Mutations in a minibinder designed against a PadR family transcriptional regulator

The target is a PadR family transcriptional regulator from Methylococcaceae.

Target sequence: MTKPTQQKLVTLGDLEKFILLAILNNRNYCYGVEIKNNIKERIDKDISVGALYTTLDRLENKGLVKAELGEATEERGGRAKKYFQVTALGQKTLYASLREVAQMQTNSKPIAI

Starting binder sequence: HMTNEEIIEKFYELIMKYYNSDDPKKRKLAKKYLEYYLLLKEESEDDDKKIREEAYEMLLEAYEELQEELEQ

This is the structural model for those sequences.
Amino acid sequence: MTKPTQQKLVTLGDLEKFILLAILNNRNYCYGVEIKNNIKERIDKDISVGALYTTLDRLENKGLVKAELGEATEERGGRAKKYFQVTALGQKTLYASLREVAQMQTNSKPIAI
Amino acid sequence: HMTNEEIIEKFYELIMKYYNSDDPKKRKLAKKYLEYYLLLKEESEDDDKKIREEAYEMLLEAYEELQEELEQ
């Protein structure tokens, strides 16, 4: 068994939701730079580098994100670049969280923008 | 203003200054930011110019973040 104790409540913070969405917006396969850029482009938030990677670590520890090594650049002998993907569990968790937000807004009249 | 080469050099020097620190908080920070440095350094060598430039901006940001956290 992978986990003996089931969590009573799955809760995603705002930054966790933004990062999961940013990865999905980038074909579910992207660098950390692309995550940060997507969040800046979509909602004009400039998240710190530490917050980005600390939150990615938390998401990975929860099994919601996985990191993969891409192919190394052969000409430099350098390390392969690390790519991030949202797992199947991560997608289910994200969509459940987004549905909760939507249900809180259901039957509210829109505010003119 | 710092060149990209100076950013790489200064950030690594700062990390290594505290990597084996007797202060467990500073040692933990240095090890955490070494991981960020290594990831971003690989992205700074990407074939795409936009990725490289943004990676260097993030390297500078991470360097400044580490400096700030070490002062707390």

All structures and effects on binding reported here come from computation, not experiment.

Step 1. Binder Glu54, which lies in helix 3 and hydrogen bonds to target Asn37, is mutated to Val. The mutation is predicted to be tolerated, without a gain, so the starting design remains the parent sequence. Val54 rests against target Val33 instead, and this nonpolar contact may offset the lost hydrogen bond.

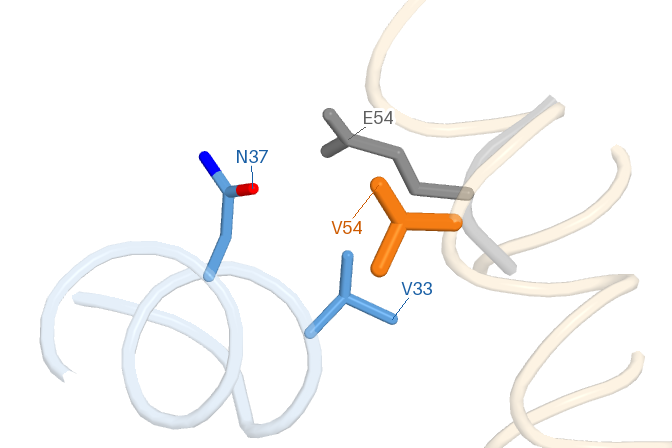
Binder Glu54 (gray) to Val (orange), with target Val33 and Asn37 in blue. Dashes in these pictures mark polar contacts in a single prediction; the text follows the consensus of the predictions, so the two can differ.

Step 2. In helix 2, binder Glu43 is mutated to Asn. The glutamate lies against target Tyr31 and Val33 and hydrogen bonds to the Val33 backbone. The variant is predicted to bind better and becomes the parent sequence. Asn43 keeps both neighbors without the hydrogen bond, and binder Glu42 gains contact with target Lys81. A shorter, neutral side chain probably suits this partly nonpolar site because it avoids burying a charge.

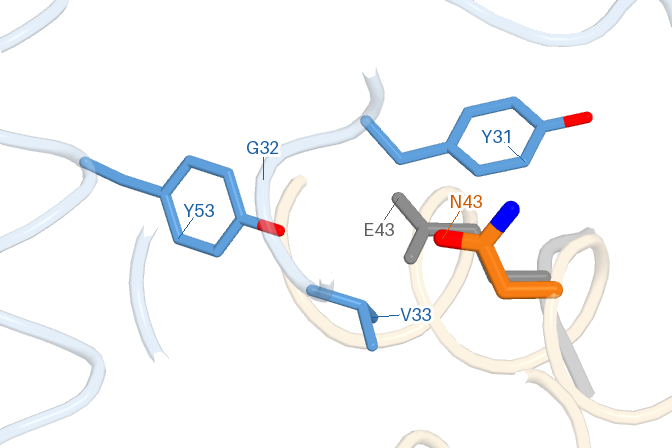
Binder Glu43 to Asn, with target Tyr31, Gly32, Val33 and Tyr53.

Step 3. Binder Ala62, whose methyl group meets target Val49 from helix 3, is mutated to Leu. By the model, this variant is far less likely to bind, and it is discarded. No reliable bound arrangement emerges. The helix may approach Val49 too closely to leave room for leucine.

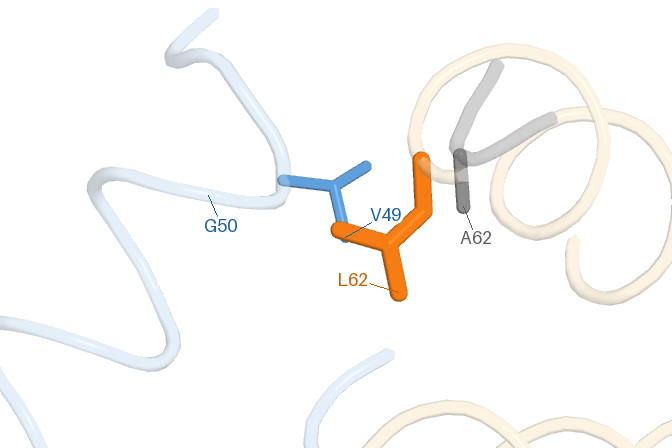
Binder Ala62 to Leu, with target Val49 and Gly50.

Step 4. Two binder mutations are combined, Tyr33 to Arg and Glu54 to Tyr. In the parent sequence, Tyr33 in helix 2 grazes target Gly50, while Glu54 contacts target Val33 and hydrogen bonds to Asn37. The pair underperforms in silico and is dropped. Tyr54 preserves the glutamate's contacts, but Arg33 finds no lasting partner. Among other shifts, binder Lys32 gains a salt bridge to target Asp57, binder Lys50 loses one to target Glu41, and binder Glu65 leaves target Ser48. The binder may be reseated, though neither mutation can be singled out.

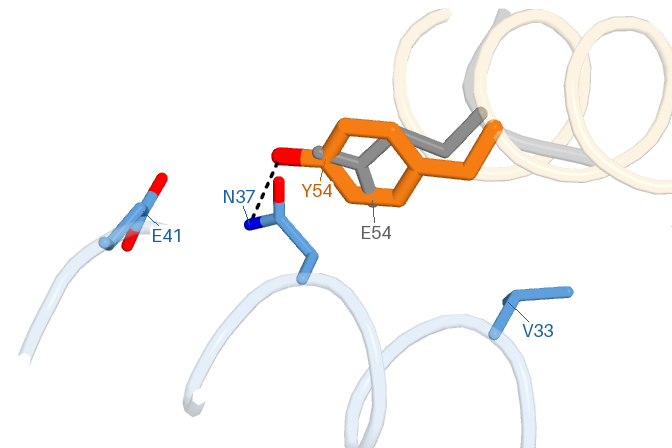
Binder Glu54 to Tyr, with target Val33, Asn37 and Glu41.

Step 5. Binder Glu65 in helix 3 is mutated to Gln. The glutamate sits against target Ser48 and Val49 and hydrogen bonds to the backbone of Val49 and Gly50. The mutation is predicted to be severely damaging and is rejected. The binder can no longer be placed with confidence. Since glutamine is nearly the same size, charge is the likely issue: a carboxylate suits the exposed backbone NH groups at the start of this target helix.

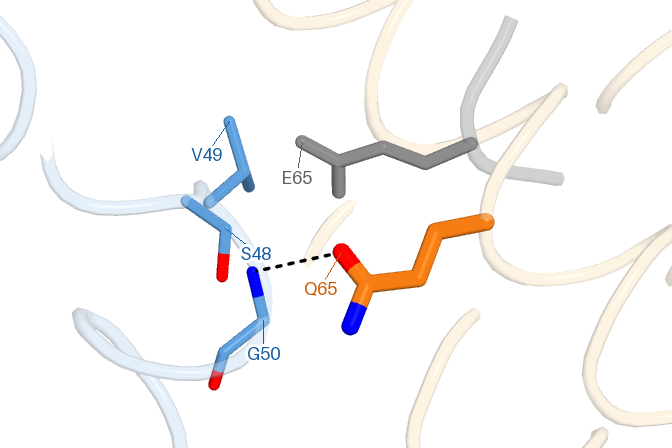
Binder Glu65 to Gln, with target Ser48, Val49 and Gly50.

Step 6. Binder Asp46, in the loop between helices 2 and 3, is mutated to Asn. The aspartate hydrogen bonds to target Tyr31 and forms a salt bridge with target Lys81. The variant is inferior by the score and is not kept. Asn46 retains the hydrogen bond but not the salt bridge, suggesting that the charge pairing contributes in its own right.

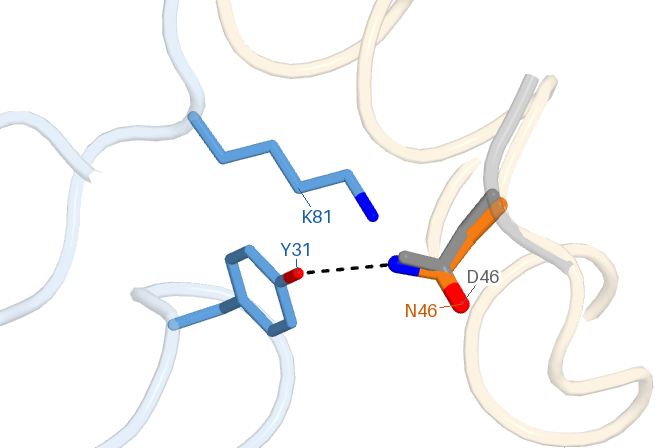
Binder Asp46 to Asn, with target Tyr31 and Lys81.

Step 7. Binder Tyr33, in only light contact with target Gly50, is mutated to Leu. The variant is predicted to bind much worse, and the parent sequence stands. No dependable complex is obtained, which so slight a contact does not explain. The ring may support the binder's own fold, which would also fit step 4.

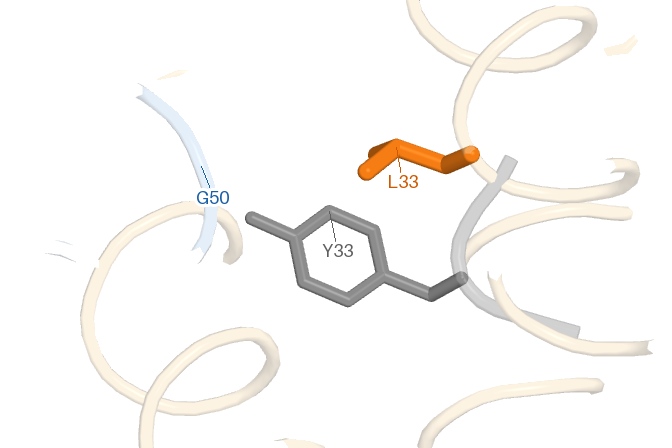
Binder Tyr33 to Leu, with target Gly50.

Step 8. Binder Leu40 in helix 2, which brushes target Val33, Val49 and Tyr53, is mutated to Gln. The variant underperforms by a wide margin in silico and is set aside. Its position on the target is uncertain. Leucine probably helps complete a hydrophobic cluster in which a polar amide would be poorly accommodated.

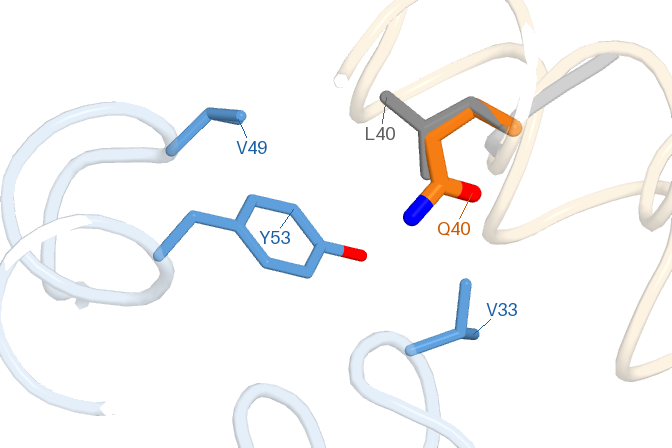
Binder Leu40 to Gln, overlaid on the parent's pose, with target Val33, Val49 and Tyr53.

Step 9. Binder Ala55 in helix 3, just within reach of target Val33, is mutated to Met. The result is far inferior by the score and is discarded. The model settles on no convincing binding mode, perhaps because methionine overfills the narrow space beside Val33.

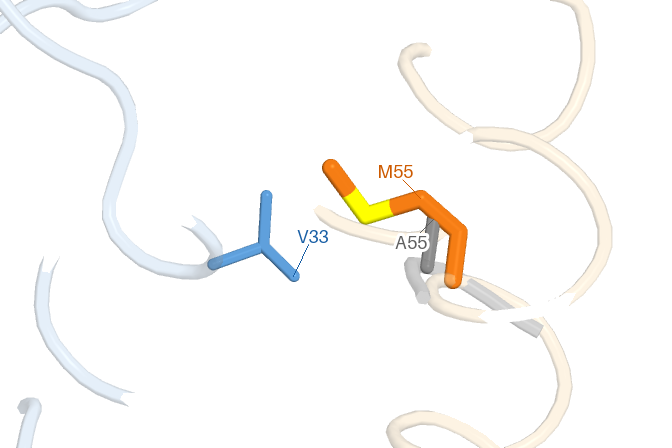
Binder Ala55 to Met, with target Val33.

Step 10. The binder receives Leu38 to Phe and Glu65 to Asp. Leu38 in helix 2 skims target Arg79, and Glu65 bonds to the backbone of target Val49 and Gly50. Together the mutations are predicted to be highly damaging, and neither is kept. Phe38 makes no persistent contact, while Asp65 only grazes target Ser48. Aspartate is plausibly too short to reach the backbone despite having the same charge, although a cost from Phe38 cannot be excluded.

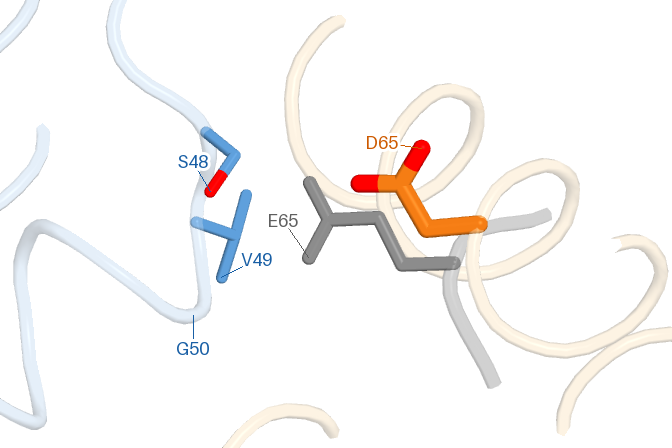
Binder Glu65 to Asp, with target Ser48, Val49 and Gly50.

Step 11. Binder Glu42 in helix 2, which leans on target Lys81, is mutated to Ala. This variant outperforms the parent sequence in silico and replaces it. Ala42 has only marginal contact with target Arg79 and Lys81, so the contacts do not account for the gain. A small residue may let this target loop settle more easily, or alanine may stabilize the binder helix.

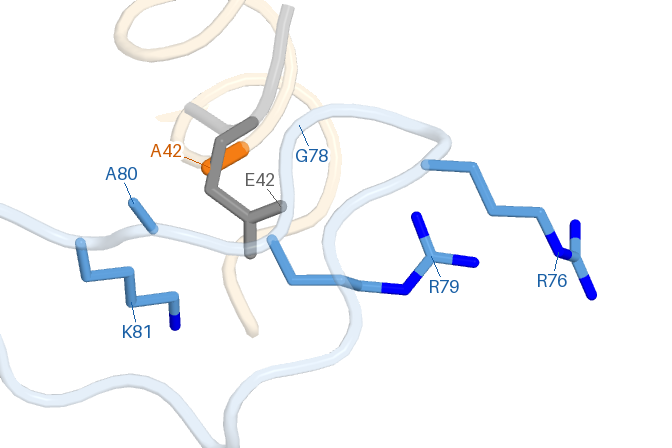
Binder Glu42 to Ala, with target Arg76, Gly78, Arg79, Ala80 and Lys81.

Step 12. Binder His1 to Ser is paired with Glu35 to Arg. His1 has no stable target contact, whereas Glu35 in helix 2 forms a salt bridge with target Lys82 and lies near the like-charged target Asp57. The variant is much less likely to bind, by the model, and is rejected. Ser1 stays off the interface, and Arg35 pairs with Asp57 instead of Lys82. Position 35 is the likelier cause, possibly because a positive charge near Lys82 costs more than the new bridge returns.

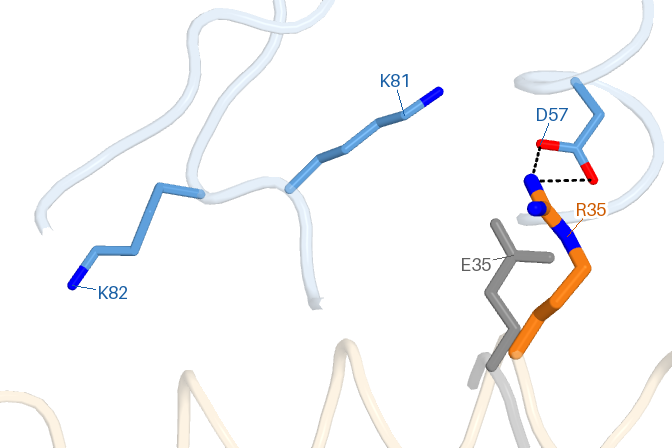
Binder Glu35 to Arg, with target Asp57, Lys81 and Lys82.

Step 13. The binder mutations are Leu38 to Glu and Glu54 to Gly. Leu38 now has no consistent target contact, while Glu54 touches target Val33 and hydrogen bonds to Asn37. The combination is predicted to be advantageous and becomes the parent sequence. Glu38 remains unengaged and Gly54 scarcely reaches Val33, but binder Lys41 gains contact with target Arg79, and binder Met58 with target Tyr53. A subtly better overall fit may be responsible, and the credit cannot be assigned to either mutation.

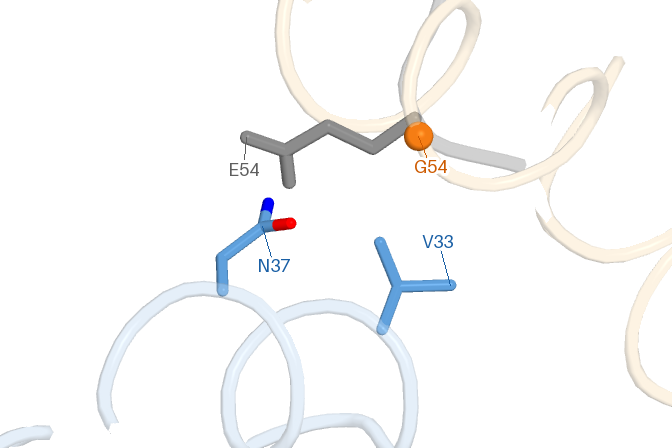
Binder Glu54 to Gly, with target Val33 and Asn37.

Step 14. Binder Asn43 to Leu is combined with Asp46 to Tyr. Asn43 lies against target Tyr31 and Val33, and Asp46 bonds to target Tyr31 and Lys81. The variant is predicted to bind far worse and is dropped. It yields no trustworthy bound structure. Losing the salt bridge probably contributes, as in step 6, and the bulkier side chains may also crowd Tyr31.

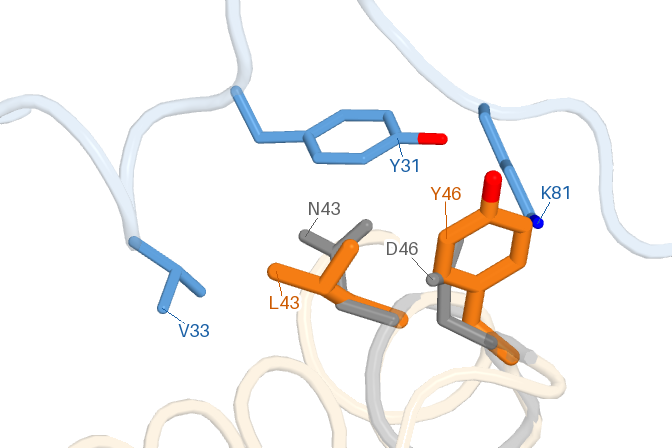
Binder Asn43 to Leu and Asp46 to Tyr, overlaid on the parent's pose, with target Tyr31, Val33 and Lys81.

Step 15. Binder Glu45, at the end of helix 2, is mutated to Arg. The glutamate forms a salt bridge with target Arg79 but is also close to target Glu75. The variant is comparable by the score, so the parent sequence is retained. Arg45 lies along target Arg76, and binder Glu38 picks up contact with Arg79. This target loop carries both charges and appears able to accommodate either.

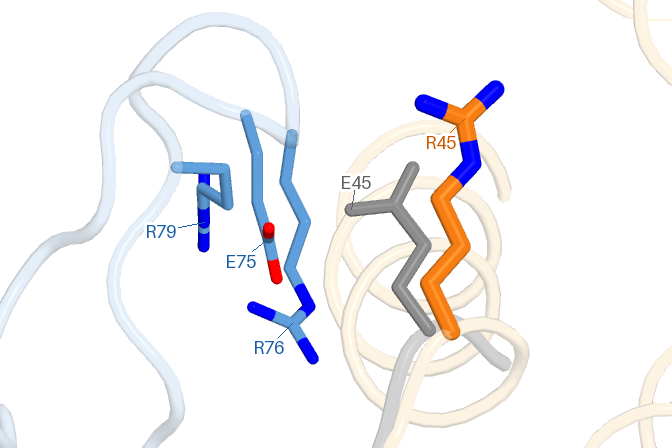
Binder Glu45 to Arg, with target Glu75, Arg76 and Arg79.

Step 16. Helix 3 of the binder receives Gly54 to Met and Glu61 to Gln. Gly54 is in faint contact with target Val33, and Glu61 forms a salt bridge with target Lys36. The pair is predicted to be tolerated but brings no advantage and is not adopted. Met54 spreads over target Val33, Glu34 and Asn37, and binder Ile51 also reaches Val33. Gln61 hydrogen bonds to Lys36 and to the target's own Asp46. These additions may balance the lost salt bridge, or both positions may simply be permissive.

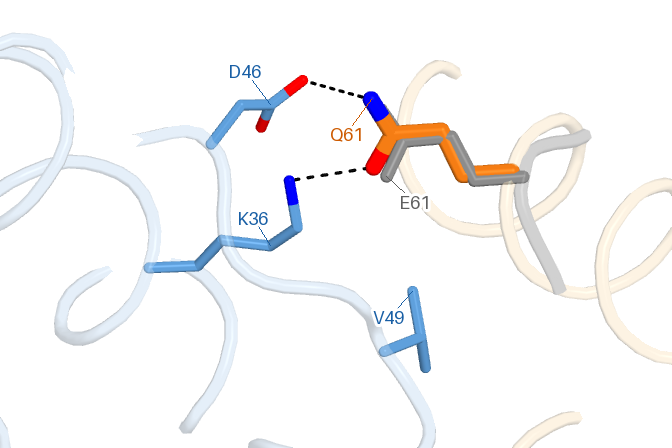
Binder Glu61 to Gln, with target Lys36, Asp46 and Val49.

Step 17. Binder Ala62, still facing target Val49, is mutated to Val. The variant greatly underperforms in silico and is discarded. Val62 keeps the contact, and binder Glu61 now meets Val49 and bonds to its backbone. However, binder Glu65 loses its own bond to that backbone and its contact with target Ser48, while binder Tyr36 leaves target Gly50. Extra bulk seems to displace the neighboring anchors, consistent with leucine in step 3.

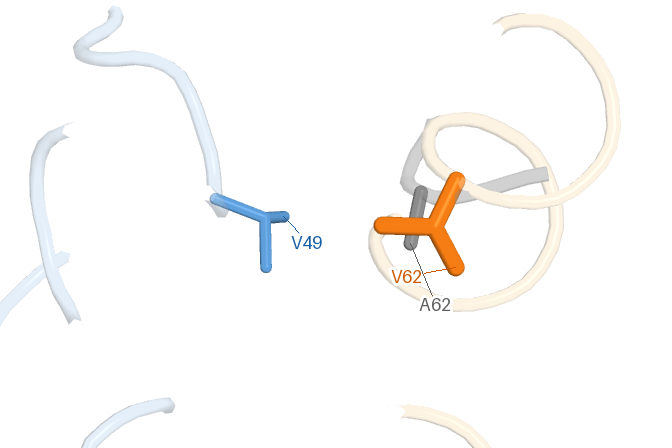
Binder Ala62 to Val, with target Val49.

Step 18. Binder Asn20 to Asp, in a loop, accompanies Glu69 to Leu, in helix 3. Neither original residue holds a contact with the target. The variant is predicted to bind about equally well, and the parent sequence is unchanged. The new residues also stay off the interface, which probably explains the neutral result.

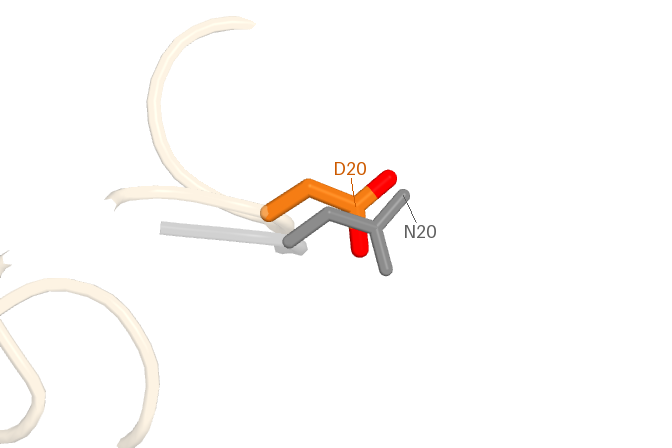
Binder Asn20 to Asp, with no target residue near enough to be drawn.

Step 19. The binder receives Glu45 to Asp and Glu65 to Pro. Glu45 pairs with target Arg79, and Glu65 engages target Ser48, Val49 and Gly50. The variant is less likely to bind, by the model, and is not kept. Asp45 only brushes target Lys81, and Pro65 has no stable partner. Binder Tyr36 and Lys41 also lose contact with target Gly50 and Arg79, respectively. Removing the Glu65 hydrogen bonds is a likely cause, though the mutations are not tested separately.

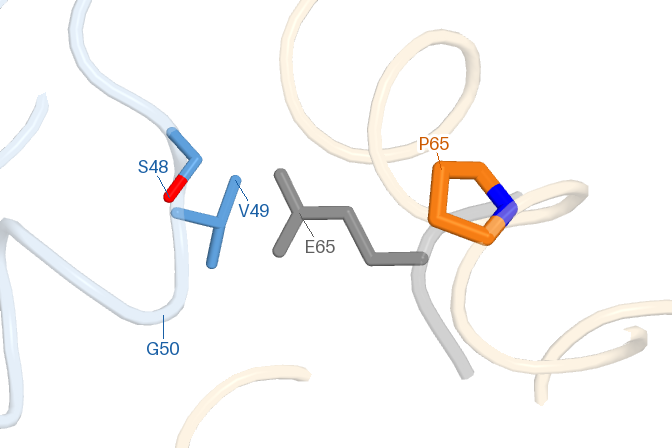
Binder Glu65 to Pro, with target Ser48, Val49 and Gly50.

The best design overall is that of step 13, carrying Leu38 to Glu, Glu42 to Ala, Glu43 to Asn and Glu54 to Gly. It is predicted to bind far better than the starting design, and its interface is modelled with confidence.

Final binder sequence: HMTNEEIIEKFYELIMKYYNSDDPKKRKLAKKYLEYYELLKANSEDDDKKIREGAYEMLLEAYEELQEELEQ

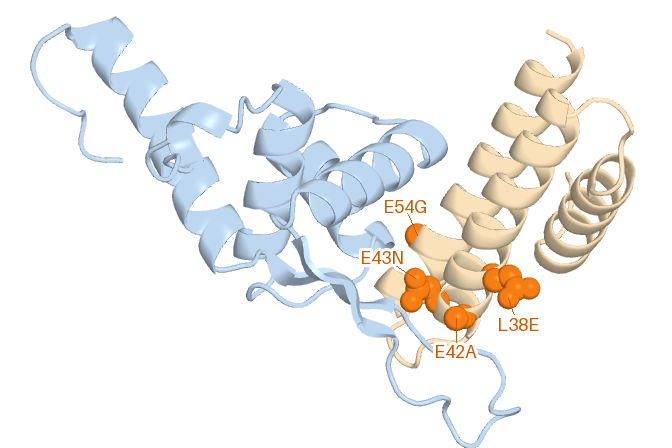
The final complex, with the target in pale blue, the binder in pale orange and the side chains that differ from the start as orange spheres.

The predictions favor a binder that covers target Val33, Val49 and Tyr53 with a closely fitting hydrophobic face. Binder Tyr36, Leu39 and Met58 supply much of it, although they are not varied here. Around them, the model prefers nonpolar Leu40, aromatic Tyr33 and small alanines at binder positions 55 and 62. Two acidic binder residues appear to anchor the edges: Glu65, with the charge and reach to meet the backbone of target Val49 and Gly50, and Asp46, which engages target Tyr31 and Lys81. Alanine at binder position 42 and neutral asparagine at 43 are each favored over glutamate. Binder positions 45, 54 and perhaps 61 allow more variety.

The predictions disfavor added bulk at binder positions 55 and 62, a polar residue at 40, loss of the ring at 33 or the charge at 46, and every tested replacement of Glu65. Charge reversal at binder position 35, near target Lys82, is probably also unfavorable.